The target is threonine dehydratase from Bacillales.

Target sequence: MEYSLLAYDSAYPCEVTIDEDNGRYMIRKADTSGEVFNEPMELIKWVKSNWSQEDFRDPEAFENFMQEIENYGK

Starting binder: GKLEELYNYLKKLGIEKYRLRIYVTQYTDESRPREENQYYVDFYLEQMEKVMKYFFSRGIPVSISWKNVYRPYNDKESGVIKIQVIPQ

Computed backbone of the complex, before any changes:
Amino acid sequence: MEYSLLAYDSAYPCEVTIDEDNGRYMIRKADTSGEVFNEPMELIKWVKSNWSQEDFRDPEAFENFMQEIENYGK
Amino acid sequence: GKLEELYNYLKKLGIEKYRLRIYVTQYTDESRPREENQYYVDFYLEQMEKVMKYFFSRGIPVSISWKNVYRPYNDKESGVIKIQVIPQ
């Protein structure tokens, strides 16, 4: 699963890749910095601590994204 | 290889329950196009994926943080990799 979320102050999206079969949960920020985790709860915690819907041009897309990734933590 | 040596070294020290946190810093400057920075990040991530697979298959979680540090120039240091062993 791959997600693309565009923040107000950036020309480039943040990208999230979820590869459950390989245990790879990756975040790539607009400046190409990022995180890779082995477990979905680490990804979920990171997003909750670092992003909010107000950061993004499409807040509804962010809410849908949050709902989807929390299902991987179940 | 070097991954096996690290793994065996930690076992020799009696460290059996742990996770790894890897920090990758890439030094770059404003003149480097974003596409080029992305190419080098992908290269580092490919190498770190091998580390993740090696340790994860042996029951040891790995997480990676990487960042670009922008400077006008860096004399001879293209990047730094730091590995933290975190006891569980």

No binding was measured here: the structures and the outcomes both come from computational prediction.

## Variant 1: F56E + W66F

In the starting design, our first template, F56 on helix 2 rests against target N38. W66 on strand 2 covers target M26 and T32 through V36, hydrogen bonding to the T32 backbone. Carrying F56E + W66F, the modelled complex appears about as stable as the template, which stays.

E56 hydrogen bonds to target N38. F66 loses the T32 bond but keeps the backbone pairing with target G34 and much of the packing. Both mutations may be neutral, or they may cancel.

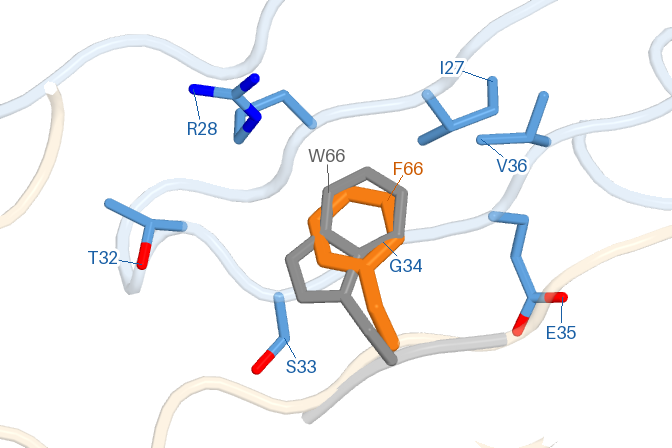
W66F beside target R28 and T32 through V36, with the old side chain gray, the new one orange and target residues blue. Each close-up shows one of several predicted models, with close polar atoms joined by dashes; a bond that most other predictions lack is treated as absent in the text.

## Variant 2: R34L + L45K

Both sit on helix 2. R34 lies against target Y12 and T32 and hydrogen bonds to the A30 backbone, while L45 touches target M26. If R34L + L45K is applied, binding is predicted to go down.

The binder cannot be placed reliably. Leucine cannot make arginine's side-chain hydrogen bond, and lysine brings a charge to a hydrophobic contact, so either could be responsible.

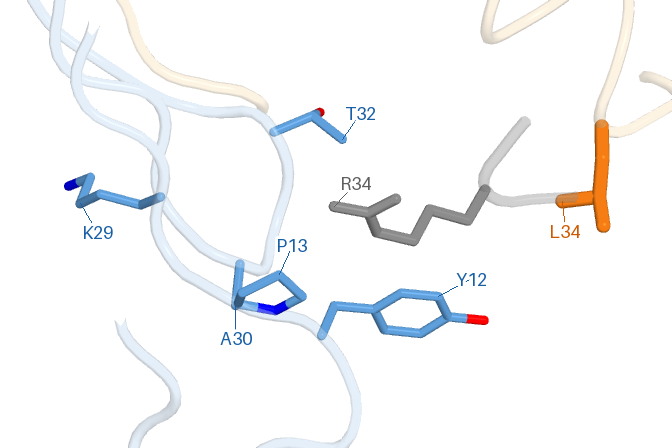
R34L laid onto the template's pose, near target Y12, A30 and T32.

## Variant 3: R21K + M52R

R21 on strand 1 forms a salt bridge with target E35, and M52 on helix 2 contacts target V36, F37 and N38. The predicted effect of R21K + M52R is strongly favorable, and this becomes the template.

K21 has no consistent contact. R52 hydrogen bonds to the target's N22 backbone and lies along its R24 despite the shared charge, while binder F56 picks up target G23. These new contacts suggest that R52 drives the gain, though neither mutation is tested alone.

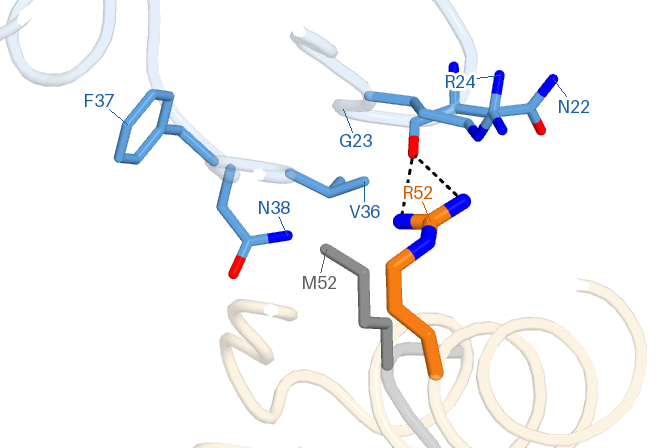
M52R among target N22, G23, R24 and V36 through N38.

## Variant 4: R52D + V62K

R52 touches target N22 and R24, and V62 on strand 2 bonds through its backbone to target N38. Under R52D + V62K, interaction with the target is expected to be heavily disfavored.

D52 forms a salt bridge with target R24 and K62 hydrogen bonds to target N38, but the bond to target N22 and the contact between binder F56 and target G23 disappear. Complementary charge apparently cannot make up for what the pair costs.

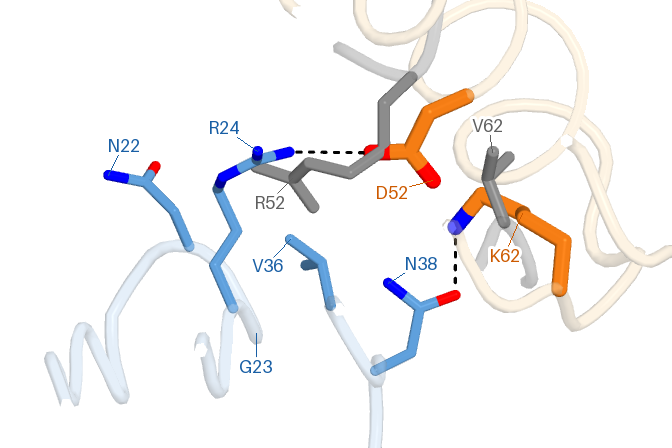
R52D + V62K with target N22, G23, R24, V36 and N38.

## Variant 5: D42E + W66R

D42 on helix 2 pairs with the charge of target R28, and W66 spreads over target M26 and S33 through V36. The computed result for D42E + W66R is much weaker binding.

No dependable bound arrangement emerges. A charged side chain in place of the broadly packed ring is the likelier problem, but the longer acid at 42 may contribute.

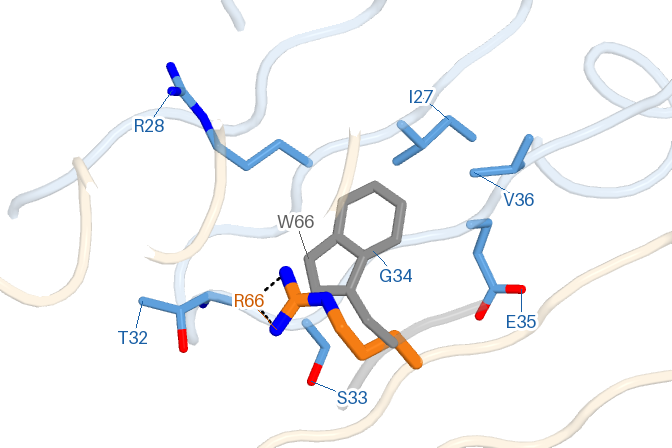
W66R beside target I27, R28 and T32 through V36.

## Variant 6: N37S + R52V

On helix 2, N37 only grazes target T32, while R52 engages target N22 and R24. With N37S + R52V, the predicted complex appears less stable than the template.

S37 makes no lasting contact. V52 still touches target R24, but the N22 bond is gone, and binder E49 now sits near the similarly charged target D19. Valine probably lacks the reach and hydrogen bond donors that help here.

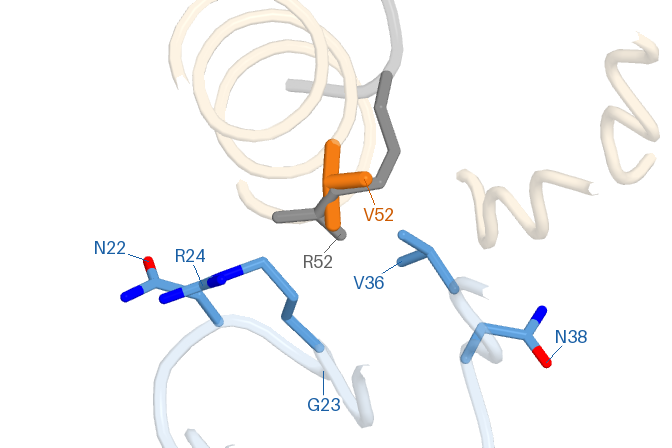
R52V with target N22, G23, R24, V36 and N38.

## Variant 7: I64K

I64 on strand 2 pairs backbone to backbone with target V36 and also packs against it. If I64K is applied, predicted binding drops sharply.

The binder's position becomes uncertain. Lysine has the same backbone groups, so the likely trouble is a charge where the paired strands need hydrophobic packing.

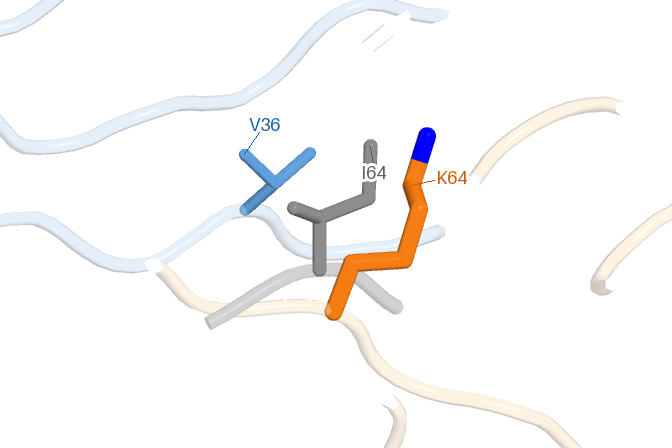
I64K next to target V36.

## Variant 8: P61S

P61, in the loop before strand 2, makes only glancing contact with target N38. The computed effect of P61S on binding is unfavorable.

S61 is just as peripheral, and binder R34 loses its contact with target T32. The local contacts do not explain the result; perhaps proline's rigidity helps position the strand.

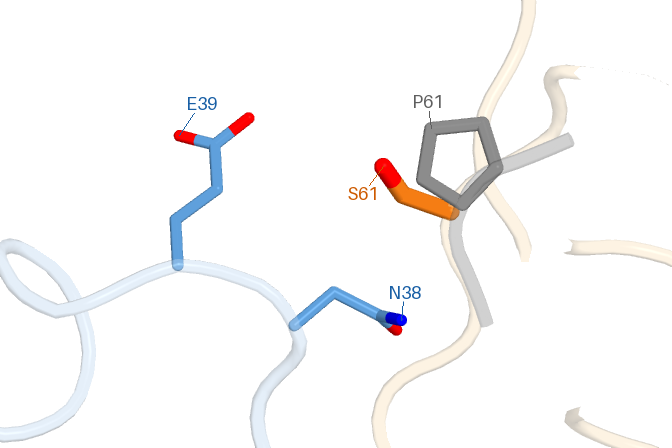
P61S near target N38 and E39.

## Variant 9: P33K + N68H

P33 is a loop residue with no regular target contact. N68 on strand 2 hydrogen bonds to target T32 and the D31 backbone. Under P33K + N68H, the interaction is predicted to be essentially unaffected, so the template stays.

H68 keeps both bonds and adds packing against target D31, K33 stays unengaged, and binder K21 reaches target E35. Histidine seems able to fill asparagine's polar role.

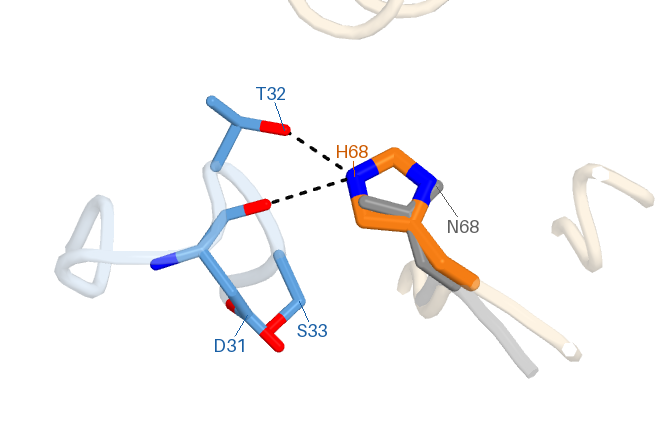
N68H with target D31, T32 and S33.

## Variant 10: W66F

The template's W66 covers target M26 and S33 through V36 and bonds to the backbones of T32 and G34. Computed for W66F alone: tighter binding. This becomes the template.

F66 trades the hydrogen bond to target T32 for packing, loses V36 and keeps the G34 pairing. Binder K21 also gains a salt bridge with target E35. The smaller ring may sit more comfortably against this strand. In variant 1, F56E or the different background may have hidden the benefit.

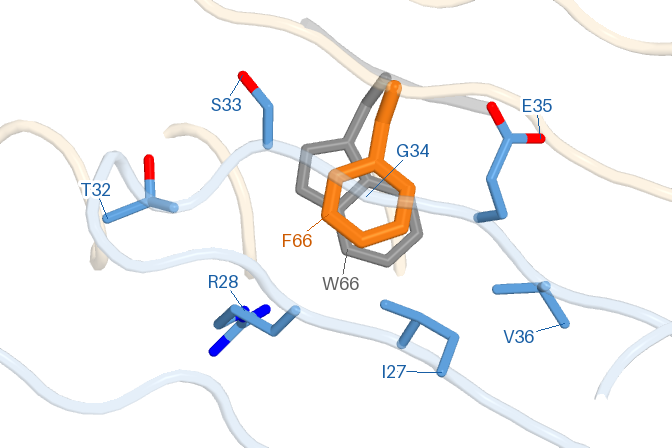
W66F against target I27, R28 and T32 through V36.

## Variant 11: S65L + P87K

S65 on strand 2 hydrogen bonds to target E35, while P87 on strand 3 has no persistent target contact. Carrying S65L + P87K, the modelled complex appears more stable, and both mutations join the template.

L65 packs against target E35 in place of the hydrogen bond, and K87 remains outside the interface. The gain could come from leucine's larger contact surface or from removing a proline, which often distorts strands.

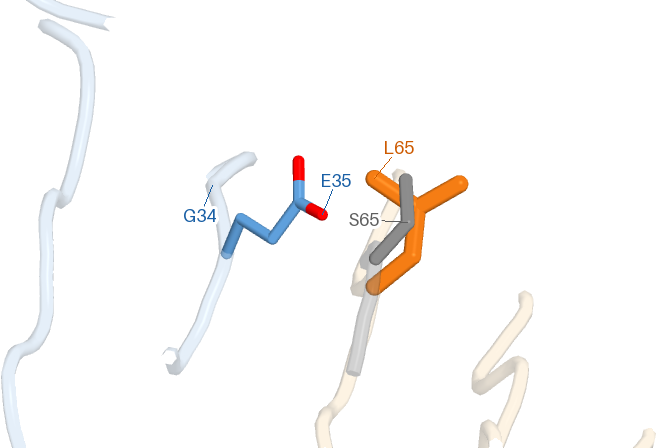
S65L beside target G34 and E35.

## Variant 12: I64V

This mutation removes one carbon from I64, the strand 2 partner of target V36. If I64V is applied, binding is expected to fall steeply.

V64 retains both the backbone bond and the packing, so its contacts hardly explain so large a loss. On helix 2, R34 loses target T32, Q38 loses target R28, and V41 gains target T32. Isoleucine's bulk may set how the whole binder seats.

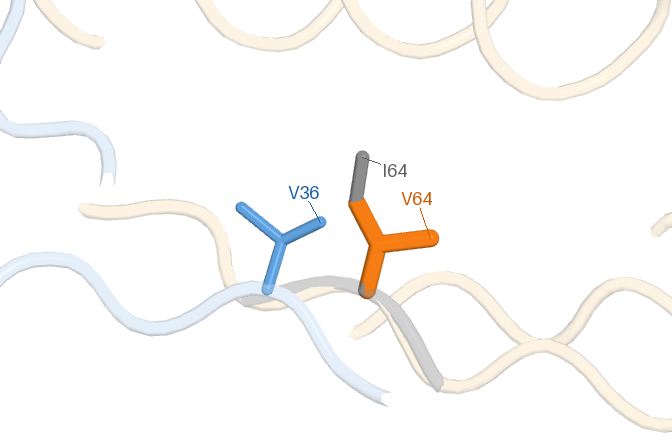
I64V next to target V36.

## Variant 13: R52K + I64A

In the current template, R52 bonds to the backbones of target N22 and G23, and I64 holds target V36. The predicted effect of R52K + I64A is strongly unfavorable.

There is no trustworthy pose to inspect. Since even valine does poorly at 64, alanine could account for the loss, leaving open whether lysine can replace R52.

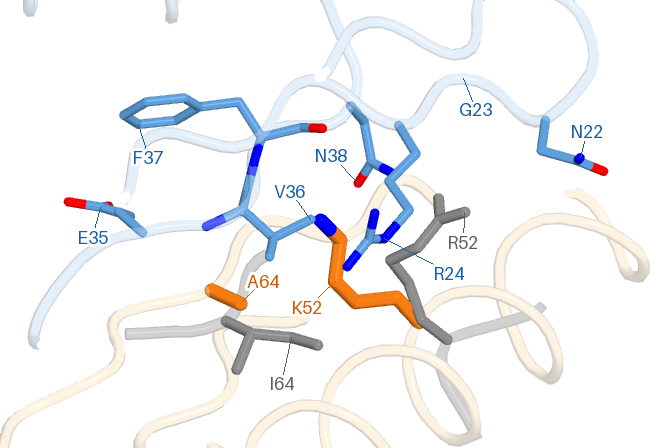
R52K + I64A laid onto the template's pose, near target N22 through R24 and E35 through N38.

## Variant 14: V62L + F66Q

On strand 2, V62 bonds through its backbone to target N38, and F66 covers target M26 and T32 through E35. Under V62L + F66Q, the modelled interaction is heavily disfavored.

The binder finds no well-defined placement. As in variant 5, losing the aromatic ring is a plausible cause, though again a second mutation shares the suspicion.

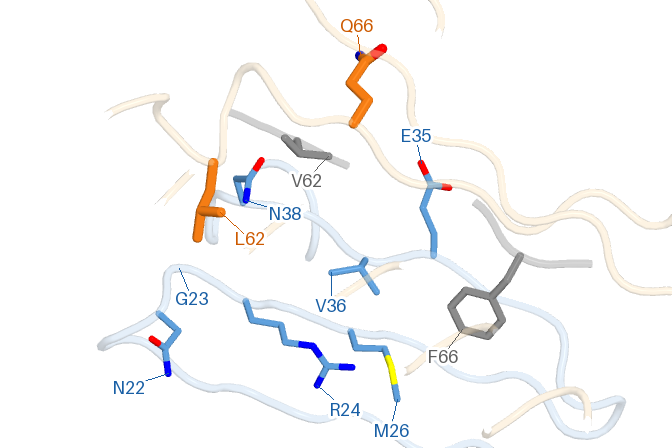
V62L + F66Q laid onto the template's pose, near target R24, M26, E35, V36 and N38.

## Variant 15: L65K

L65 on strand 2 leans against target E35. Computed for L65K: roughly unaltered binding. The template keeps leucine.

K65 also packs against target E35, without forming a salt bridge, and binder F56 gains target N38. Lysine's hydrocarbon stem probably does the same job as leucine. Neighboring strand residues point opposite ways, which may explain why 65 accepts a lysine and 64 does not.

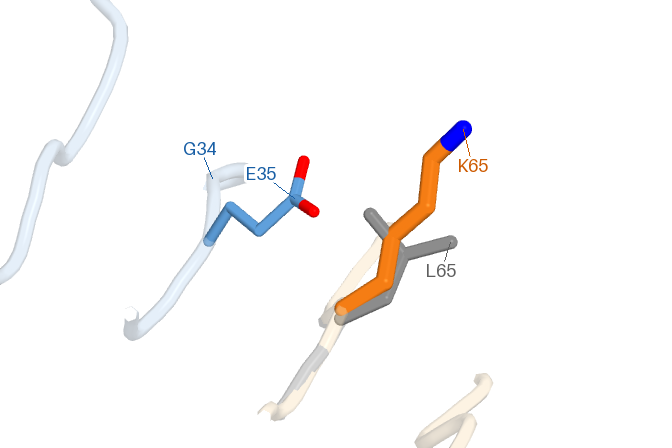
L65K beside target G34 and E35.

## Variant 16: Q38D

Q38 on helix 2 lies against target R28 and T32. With Q38D, the predicted complex appears less stable than the template.

D38 only brushes target T32 and makes no salt bridge with target R28. Aspartate is probably too short to keep the packing or put its charge to use.

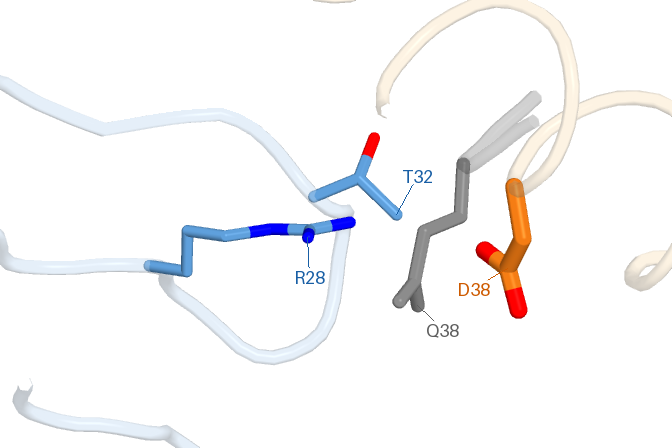
Q38D with target R28 and T32.

## Variant 17: R52W

R52 runs alongside target R24 and bonds to the backbones of target N22 and G23. If R52W is applied, predicted binding goes down by a wide margin.

No convincing complex is modelled. Tryptophan is large, but its rigid ring presumably cannot deliver hydrogen bonds where arginine's flexible chain does. This single mutation shows most directly that the predictions depend on position 52.

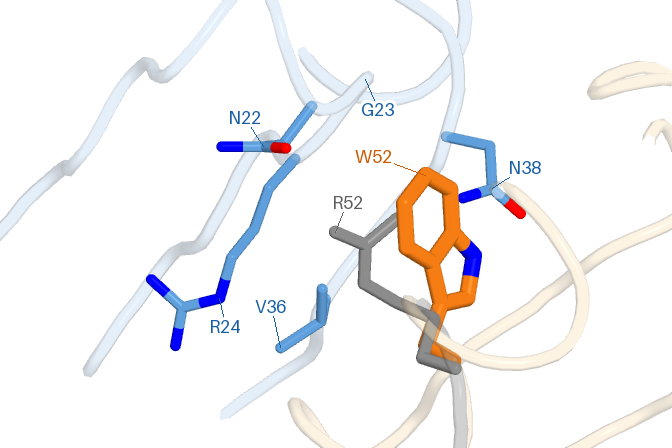
R52W laid onto the template's pose, near target N22, G23, R24, V36 and N38.

## Variant 18: R52Y + P61L

R52 engages target N22 through R24, while the loop residue P61 skims target N38. The computed effect of R52Y + P61L is strongly unfavorable.

The binding geometry is again unresolved. Tyrosine may share tryptophan's difficulty, but replacing P61 also carries a cost in variant 8, so both could contribute.

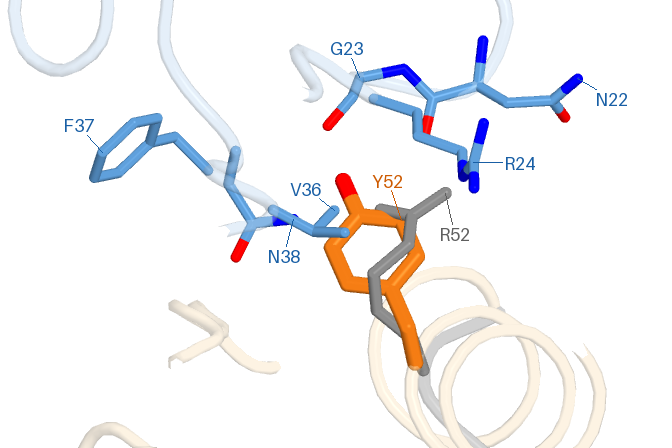
R52Y laid onto the template's pose, near target N22 through R24 and V36 through N38.

## The resulting design

The best design is variant 11, carrying R21K + M52R + S65L + W66F + P87K. It is predicted to bind far better than the start, with a confidently modelled interface.

Final binder: GKLEELYNYLKKLGIEKYRLKIYVTQYTDESRPREENQYYVDFYLEQMEKVRKYFFSRGIPVSILFKNVYRPYNDKESGVIKIQVIKQ

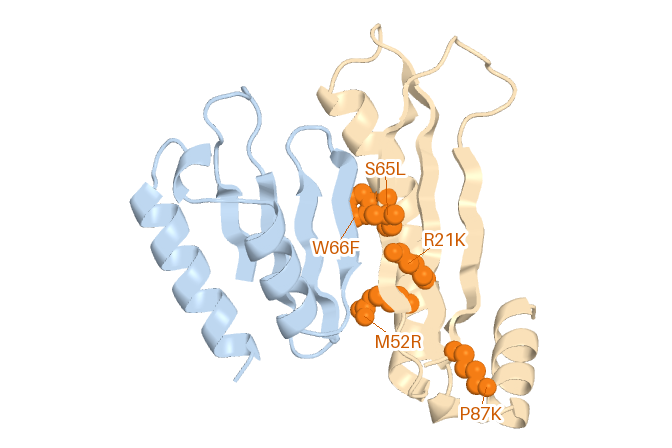
The whole final complex, with the target pale blue, the binder pale orange and side chains that differ from the start as orange spheres.

The predictions favor a binder whose strand 2 bonds through its backbone along target S33 to N38. On that strand they prefer isoleucine at 64 and an aromatic ring at 66, with phenylalanine ahead of tryptophan. Position 65 accepts leucine or lysine against target E35, and 68 accepts asparagine or histidine to bond with target D31 and T32.

On helix 2 they favor arginine at 52, reaching the backbones of target N22 and G23. Binder F56 packs on the same two residues, and binder E49 forms a salt bridge with target R24, which may ease the repulsion between the arginines. Glutamine at 38 suits target R28 and T32. The final design also retains D42 against target R28, R34 against target Y12, A30 and T32, and proline at 61.

The changes to avoid, by these predictions, are shrinking or charging position 64, replacing the ring at 66 with a polar chain, putting short or aromatic residues at 52, and removing P61, though several were seen only alongside another mutation. Neither variant that places an aspartate near a target arginine improves predicted binding, so reach, packing and backbone hydrogen bonds appear to matter more here than simple charge matching.